# Fitting an antibody to the helices and loop of DinB

This site on DinB, a damage-inducible protein from Paenibacillus, asks an antibody to cover hydrophobic surface without stranding the charges scattered through it. The target's helical Phe55 and Trp56 lie near Glu51 and Glu59, while a loop mixes Trp68 and Met72 with Arg69 and Glu71. Burying the nonpolar groups is generally favorable, but a charge that loses its water needs another partner.

All structures and outcomes here come from computation, not experiment. Residues are numbered sequentially along each chain, without an antibody numbering scheme.

Target: MELLLKQYDYIRRTREILFSYCEQIKNVEYITEVKQFGQGAIRGTHFHVAECYAFWLGEFGMGRPCGWREEMIADVAAMRRLFTEVDVLVHEFLERYALNIDIPVEGQFKGYKYAATPLWLFTHTVTHEFHHKGQIATMGRMIGYPPPDLDLIMTNGVVEDNL

Starting antibody Fv: VH: QVQLVQSGAEVKKPGSSVKVSCKASGYTDTLYFMHWVRQAPGQGLEWIGWINAESGKTEYNEKFKGKATITADESTNTAYMELSSLRSEDTAVYYCARDTLFVEGAYWGQGTLVTVSS VL: DIQMTQSPSTLSASVGDRVTITCRSSQSLERYFGSNDLEWYQQKPGKAPKLLIYKAKYRASGVPARFSGSGSGTEFTLTISSLQPDDFATYYCFQTRSTRSTFGQGTKVEVK

Modelled complex:
Amino acid sequence: MELLLKQYDYIRRTREILFSYCEQIKNVEYITEVKQFGQGAIRGTHFHVAECYAFWLGEFGMGRPCGWREEMIADVAAMRRLFTEVDVLVHEFLERYALNIDIPVEGQFKGYKYAATPLWLFTHTVTHEFHHKGQIATMGRMIGYPPPDLDLIMTNGVVEDNL
Amino acid sequence: QVQLVQSGAEVKKPGSSVKVSCKASGYTDTLYFMHWVRQAPGQGLEWIGWINAESGKTEYNEKFKGKATITADESTNTAYMELSSLRSEDTAVYYCARDTLFVEGAYWGQGTLVTVSS
Amino acid sequence: DIQMTQSPSTLSASVGDRVTITCRSSQSLERYFGSNDLEWYQQKPGKAPKLLIYKAKYRASGVPARFSGSGSGTEFTLTISSLQPDDFATYYCFQTRSTRSTFGQGTKVEVK
């Protein structure tokens, strides 16, 4: 459990870089559809990341669906606040399954029965976030906002000029 | 727990306006909608609109556009609904309802009876 | 706007009966991961509505186990497995899938 919390902290550090990047985007462009990406706007993809945590860890893992709606998120500042709730959810999930991380949990996805370990569920949500972080970066580039390096290396704390 | 307390019953003449308040107390989340719902005597529930209390953004049932104006004061945790140009068919109980971050937390006010009579 | 149609409009039943109320939506209420943005409310005369079921199938806190919700997409059911005297009331479905929410017209459950 302590190790997974440390790993999650690394994920949050990359998330902060992404938030800072998104704050540079004009809000109208953050919330407006970017054609060719299937999930609409950058806000929509960002919200989908939170929704993945809510579904797999909350509803599937703990029987606690959430009422989060994309329309509640007016801007990046509100998205930051949504992700503080994601943090609460992740900590609750990891604490609940600390002694049972490899024991499968049964649930439903789109009407089908599934079984997955808490380790798998956590891993799925954090890797899903990285997948969509790349999509957000690409969408931002396409609308004229070059993204920074969003890799974990940028969070290591020893990044001085790499000259 | 969140509790919603609405302002008291109102008796109004046709052509006037009324402003109903809905104050939230207890722990409150910043990410929520405040809904307004109407129920005329002997009738079903009718959704009027919502406000995102943080952004001030609103959405209305088309029937109530130009009739209802929903506002919020985040500093006092109070939402308002103003009805203009009151007519006798506006006589109803008006409810506020808070849609919270957790789905099990849909909370309702006690209702405000607005009576429009000459 | 998403239209919500309940059936029946009125239902006569006796204590102990199994009661089934149906709600249909004009568009799917299903989200990407399969959750449905459908709620069931109970209302007694002179009182505010009370949440019974959220996300189509989850009981709200303090709601008796005889209440259950099911369905997905465009068709949803509220079931009361053994009607109790306290259950004579009007029931509403409510969708939040769209930015403009809508109620069904209501189903009154009354004593036979």

Each candidate is made from, and compared with, the best design so far, called the parent.

## 1. Light-chain F33L and Y58H

Light-chain F33L and Y58H together rank far worse, so the starting design remains the parent. Its light-chain Phe33, in CDR-L1, lies against target His48, Glu51, Cys52, Phe55 and Phe109. Light-chain Tyr58, in CDR-L2, hydrogen bonds to target Glu59 and rests on Pro65. Smaller side chains may fill both sites poorly, but the candidate cannot be placed reliably on the target, and neither substitution can be singled out.

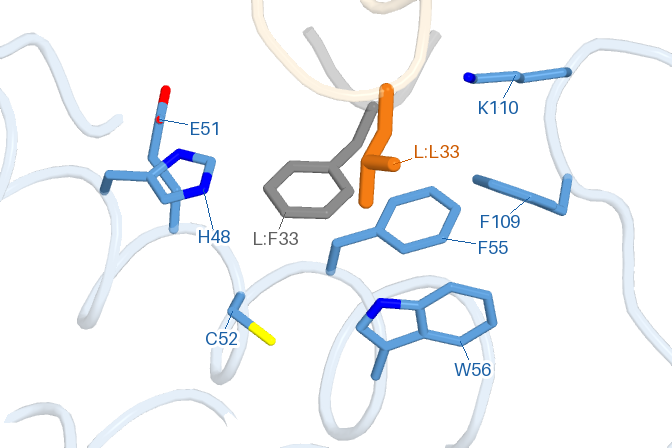
Light-chain F33L, with the old side chain gray, the new one orange, and target residues including His48, Phe55 and Phe109 blue. These views use one predicted model apiece and draw its polar contacts as dashes; the discussion ignores those that don't recur across predictions.

## 2. Heavy-chain L31W and L101W

Heavy-chain L31W and L101W are predicted to weaken binding and are dropped. In CDR-H1, Trp31 settles against target Met72, Ala78 and Arg81, which leucine only grazes. In CDR-H3, Trp101 keeps contact with target Trp68 and reaches Met72, Ile73 and Leu82, but gives up Glu85 and a backbone hydrogen bond to Gly67. Light-chain Thr96 also lets go of target Arg69, suggesting that accommodating two indoles shifts the wider interface.

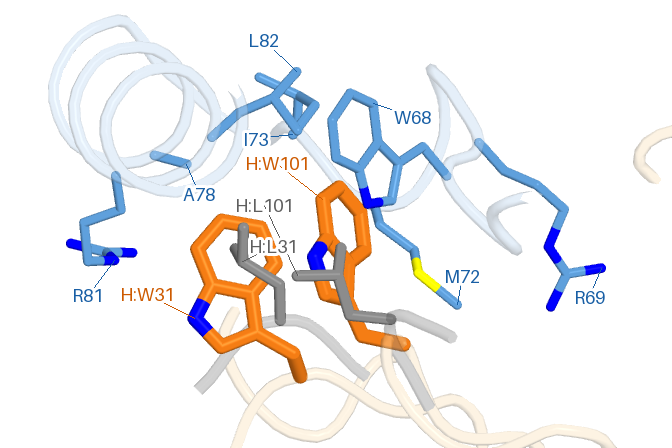
Heavy-chain L31W and L101W with target Trp68, Met72, Ile73, Arg81 and Leu82.

## 3. Heavy-chain L31F and F33S

With heavy-chain L31F and F33S, predicted affinity decreases and the parent stands. The new ring at position 31 meets target Ile73, Ala78, Arg81 and Leu82. At position 33, however, a ring covering target Glu71 and Met72 gives way to a serine that scarcely reaches Met72. The lost cover over the target loop plausibly outweighs the gain nearby.

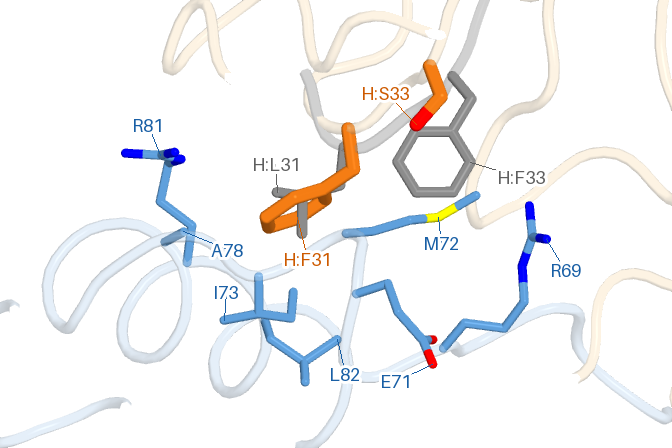
Heavy-chain L31F and F33S beside target Glu71, Met72, Ile73, Ala78 and Arg81.

## 4. Heavy-chain E54L and V103P

The candidate carrying heavy-chain E54L and V103P ranks worse and is set aside. In CDR-H2, Glu54 forms a salt bridge with target Arg81, whereas leucine offers only nonpolar contact with Ala78. In CDR-H3, proline keeps valine's contact with target Gly67 and adds Cys66. The broken ion pair is a likely cost, even though heavy-chain Thr30 picks up a hydrogen bond to the same arginine.

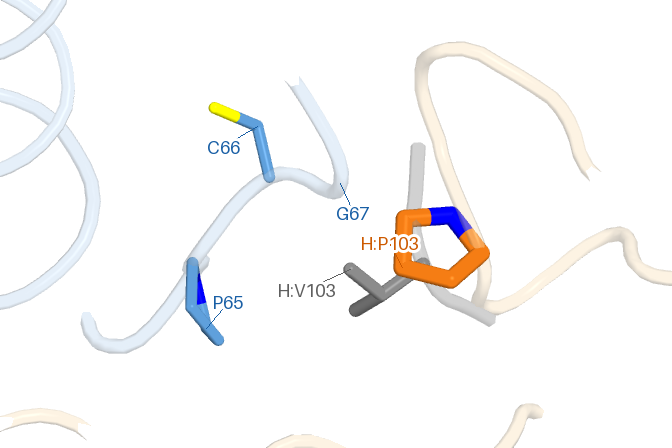
Heavy-chain V103P next to target Pro65, Cys66 and Gly67.

## 5. Heavy-chain L31W and H35Y, light-chain Y58M

Combining heavy-chain L31W and H35Y with light-chain Y58M is predicted to destabilize the complex severely, and the parent stays. No dependable binding geometry emerges. In the parent, heavy-chain Leu31 and His35 have little direct contact with the target, while light-chain Tyr58 engages target Glu59 and Pro65. Methionine has neither its ring nor its hydroxyl, which makes that substitution a suspect, though an unproven one.

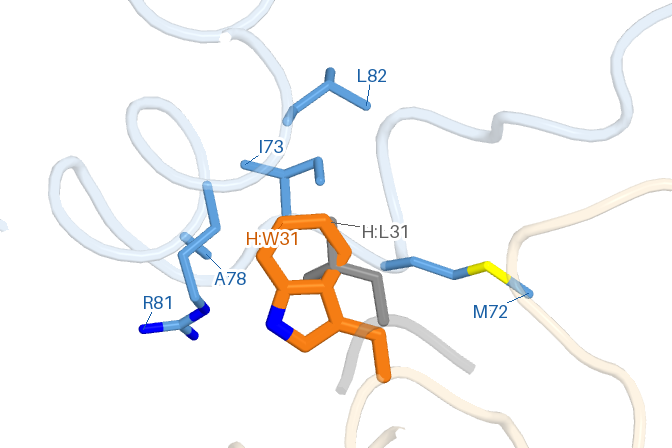
Heavy-chain L31W with target Met72, Ile73, Ala78, Arg81 and Leu82.

## 6. Heavy-chain F102I and light-chain G34R

Heavy-chain F102I with light-chain G34R ranks far worse and is discarded. The parent's contacts do little to explain this: heavy-chain Phe102 only brushes target Glu85, and light-chain Gly34 only brushes target Lys110. The candidate's own placement is too uncertain to interpret. CDR-L1 may need glycine's backbone freedom or small size, and arginine would also bring positive charge toward the target lysine.

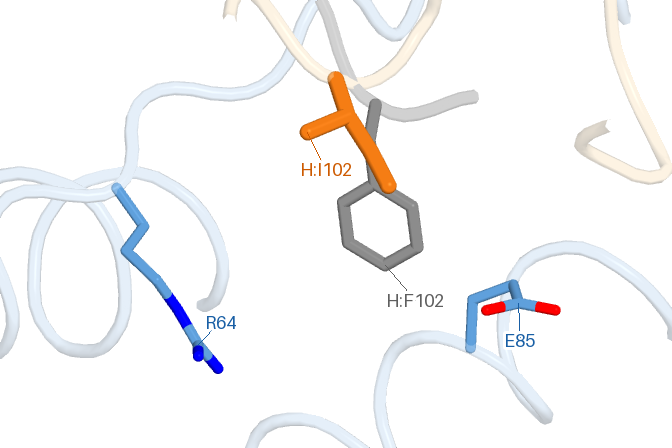
Heavy-chain F102I near target Arg64 and Glu85.

## 7. Heavy-chain L31D, light-chain G34Q and T99N

Heavy-chain L31D with light-chain G34Q and T99N is predicted to weaken binding greatly, leaving the parent in place. Again there is no trustworthy model of the complex. The aspartate would face a partly nonpolar target patch around Met72 and Leu82, and the asparagine replaces a CDR-L3 threonine that leans on target Glu71. Both candidates lacking light-chain Gly34 fare very poorly, hinting that the glycine matters, although neither changes it alone.

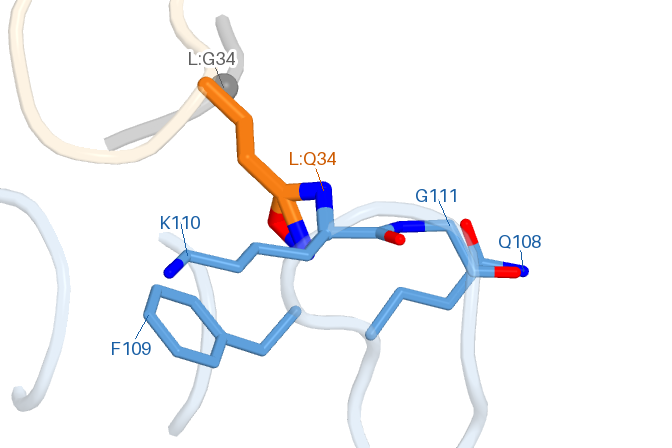
Light-chain G34Q beside target Gln108, Phe109, Lys110 and Gly111.

## 8. Light-chain F33W and T99K

Light-chain F33W and T99K are predicted to strengthen binding, and this candidate becomes the parent. The indole keeps phenylalanine's contacts with target His48, Glu51, Cys52 and Phe55, and exchanges Phe109 for Trp56 and His128. The lysine lies against target Glu71, as threonine did, with a complementary charge but no modelled salt bridge.

Heavy-chain Trp50 now also meets target Glu71, while light-chain Thr96 loses its hydrogen bond to target Arg69. Broader aromatic contact, better electrostatics or both could account for the gain.

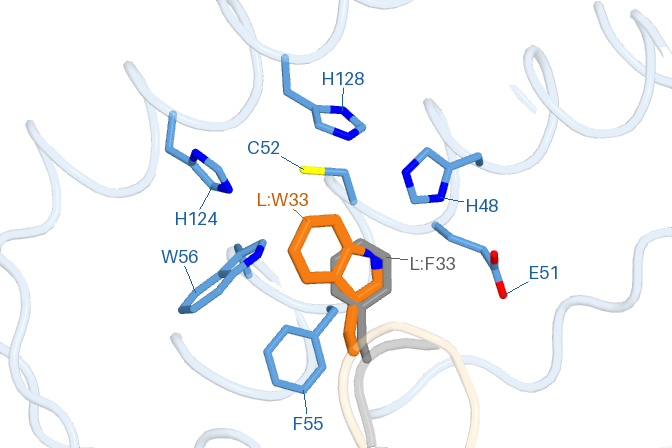
Light-chain F33W among target His48, Cys52, Phe55, Trp56 and His128.

## 9. Heavy-chain H35Y and light-chain S101D

With heavy-chain H35Y and light-chain S101D, predicted affinity increases, and both pass into the new parent. Light-chain Ser101 has no consistent target contact, but aspartate there forms a salt bridge with target Arg69. Heavy-chain His35 only skims that arginine, and its tyrosine replacement makes no persistent contact in this model. The added ion pair is the more evident explanation, though the two substitutions are not separated here.

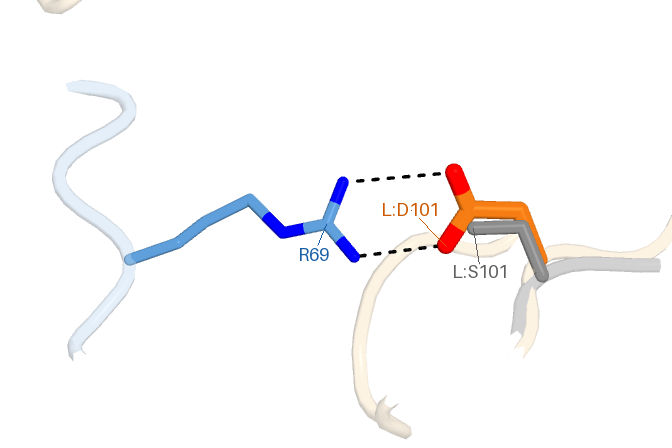
Light-chain S101D with target Arg69.

## 10. Heavy-chain T30K and light-chain R31E

Heavy-chain T30K and light-chain R31E are predicted to destabilize the complex, so neither is kept. In the parent, light-chain Arg31 pairs with target Glu51, and reversing its charge puts two carboxylates close together. Heavy-chain Thr30 hydrogen bonds to target Arg81, whereas lysine hardly touches that like-charged residue. Light-chain Tyr32 also loses its backbone hydrogen bond to target Lys110. Mismatched charge probably contributes at both substituted sites.

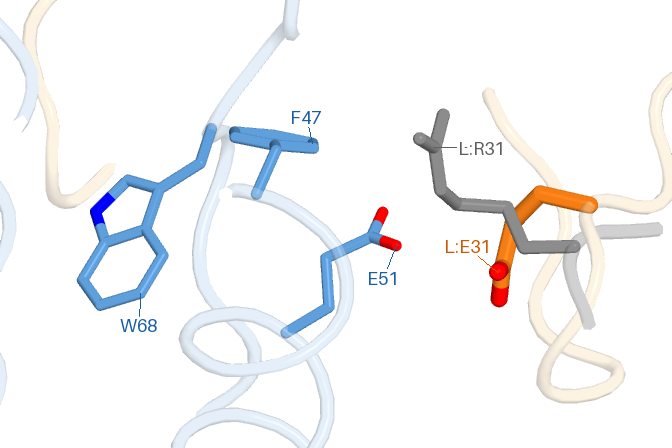
Light-chain R31E with target Phe47, Glu51 and Trp68.

## 11. Heavy-chain F33L and L101Y, light-chain W33F

Heavy-chain F33L and L101Y, together with the light-chain reversion W33F, rank better and give the next parent. Heavy-chain Tyr101 keeps leucine's packing against target Trp68 and Glu85 and adds a hydrogen bond to Glu85. It loses the backbone bond to target Gly67, as tryptophan did, so that bond appears dispensable.

Heavy-chain Leu33 still covers target Arg69, Glu71 and Met72, and light-chain Phe33 retains the indole's contacts apart from target His128. Heavy-chain Thr30 also gains a backbone hydrogen bond to target Arg81. Tyrosine's ring and hydroxyl seem well suited to a mixed aromatic and acidic patch, but the improvement belongs to the combination.

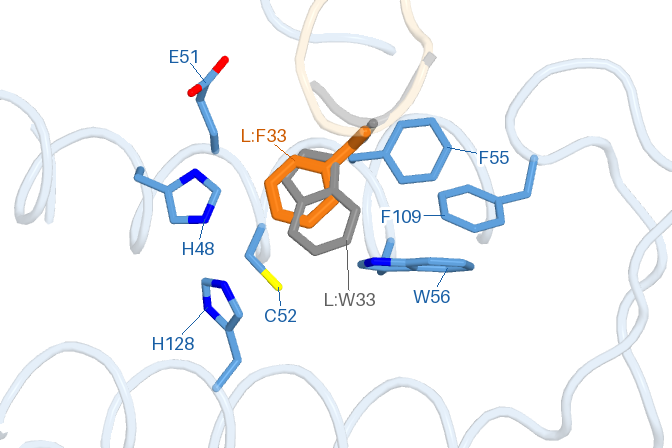
Light-chain W33F among target His48, Phe55, Trp56, Phe109 and His128.

## 12. Heavy-chain Y32N and Y101R, light-chain F33S

Introducing heavy-chain Y32N and Y101R with light-chain F33S decreases predicted affinity, and the parent is retained. Heavy-chain Arg101 looks comfortable, lying against target Trp68 and forming a salt bridge with Glu85, while heavy-chain position 32 stays marginal. Light-chain Ser33, however, keeps only target Phe55 from the helical patch that the ring covered. That is the likeliest cost, along with lost backbone hydrogen bonds to target Arg81 and Lys110.

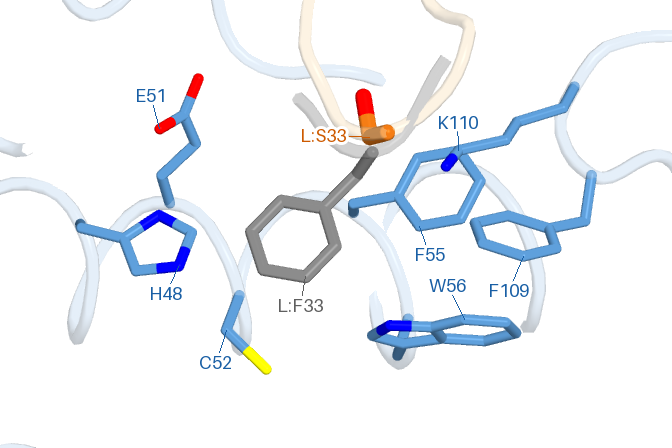
Light-chain F33S facing target His48, Glu51, Cys52, Phe55 and Trp56.

## 13. Heavy-chain F102V, light-chain Y32E and Y58W

Heavy-chain F102V with light-chain Y32E and Y58W ranks about level with the parent, which stays. Light-chain Trp58 reproduces tyrosine's hydrogen bond to target Glu59 and its packing against Glu59, Gly63 and Pro65, so either large aromatic donor seems to serve. Light-chain Glu32 preserves the contacts with target His48 and Lys110 and adds a hydrogen bond to His48, while light-chain Lys55 slips off target Pro65. Heavy-chain position 102 makes no lasting contact as either residue.

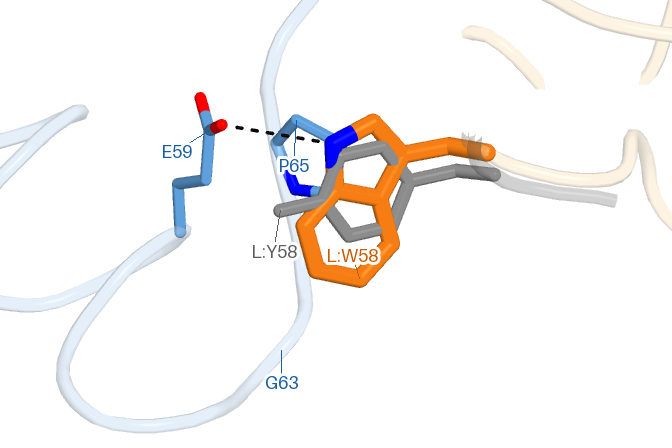
Light-chain Y58W beside target Glu59, Gly63 and Pro65.

## 14. Heavy-chain D99N and F102V, light-chain T96P

Heavy-chain D99N and F102V with light-chain T96P leave predicted affinity essentially unchanged and are not adopted. The asparagine gives up a salt bridge with target Arg69 and most of the contact with Met72. The proline draws away from Arg69, and the valine remains disengaged. These losses would suggest a penalty, so the contacts do not explain the tie. Perhaps light-chain Asp101 already compensates the arginine's charge adequately.

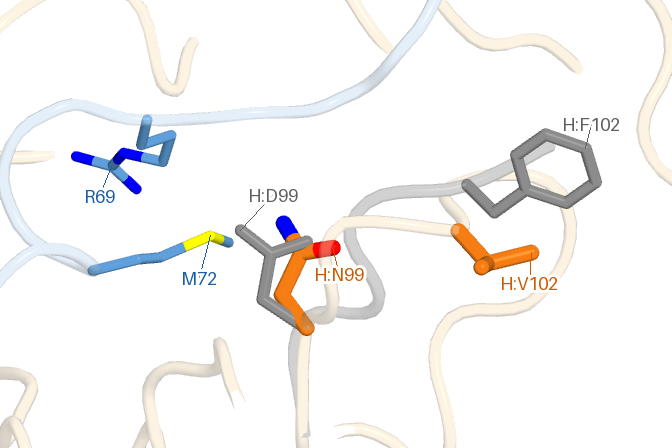
Heavy-chain D99N and F102V with target Arg69 and Met72.

## 15. Heavy-chain D99N and F102V, light-chain Y58W

Heavy-chain D99N and F102V, now with light-chain Y58W, are predicted neither to strengthen nor to weaken binding appreciably, so the parent holds. The asparagine again forfeits the salt bridge to target Arg69 but stays against Met72. Tryptophan again matches tyrosine's contacts, and valine adds none. This supports the idea that the charge on heavy-chain Asp99 is expendable in this parent.

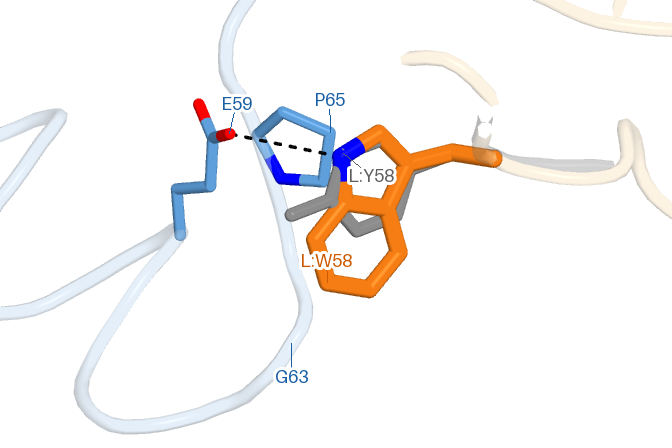
Light-chain Y58W with target Glu59, Gly63 and Pro65.

## 16. Heavy-chain Y32T and Y35H

Heavy-chain Y32T and Y35H rank much the same as the parent and are not carried forward. Position 32 only grazes target Met72 either way. In this parent, heavy-chain Tyr35 does hydrogen bond to target Arg69. The candidate loses that bond, along with some CDR-H1 contact with target Arg81 and Ile73. That histidine can return at little apparent cost points to light-chain S101D as the main contributor in candidate 9.

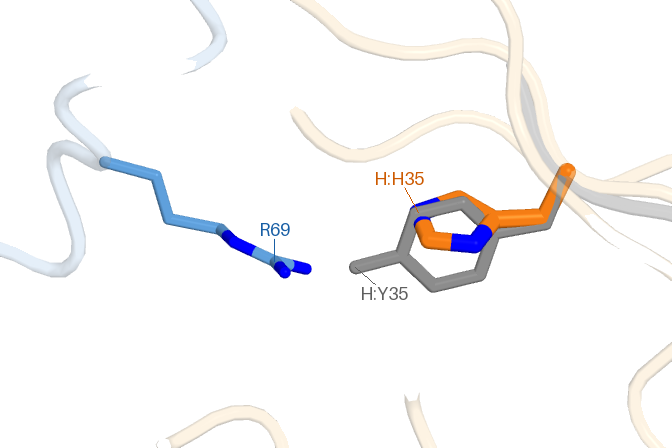
Heavy-chain Y35H next to target Arg69.

## The resulting design and what the site favors

Candidate 11 is the best overall, ranking far better than the start with a confidently modelled interface. It carries heavy-chain F33L, H35Y and L101Y and light-chain T99K and S101D.

Final design: VH: QVQLVQSGAEVKKPGSSVKVSCKASGYTDTLYLMYWVRQAPGQGLEWIGWINAESGKTEYNEKFKGKATITADESTNTAYMELSSLRSEDTAVYYCARDTYFVEGAYWGQGTLVTVSS VL: DIQMTQSPSTLSASVGDRVTITCRSSQSLERYFGSNDLEWYQQKPGKAPKLLIYKAKYRASGVPARFSGSGSGTEFTLTISSLQPDDFATYYCFQTRSKRDTFGQGTKVEVK

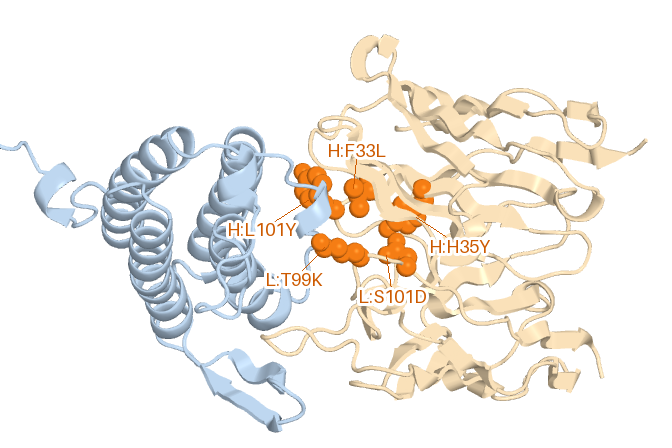
The whole final complex, with the target pale blue, the binder pale orange and side chains that differ from the start as orange spheres.

Against the target helix bearing His48 and Phe55, the predictions favor phenylalanine or tryptophan at light-chain position 33, with light-chain Arg31 opposite target Glu51. At light-chain position 58 they favor tyrosine or tryptophan, which can cover target Pro65 while donating a hydrogen bond to Glu59.

Along the target loop, they favor aspartate at light-chain position 101 to pair with target Arg69, and leucine or phenylalanine at heavy-chain position 33 over target Glu71 and Met72. Heavy-chain Tyr101 suits target Trp68 and Glu85, while heavy-chain Thr30 and Glu54 supply polar partners for target Arg81.

Because every candidate combines substitutions, the warnings are inferences. The predictions discourage shrinking the aromatics at light-chain positions 33 and 58, putting serine at heavy-chain position 33, replacing light-chain Gly34, and removing or repelling the charged partners of target Glu51 and Arg81. Extra bulk at heavy-chain position 31 adds contact without appearing in any improved candidate. The favored binder keeps the nonpolar patches covered and gives the neighboring charges suitable partners.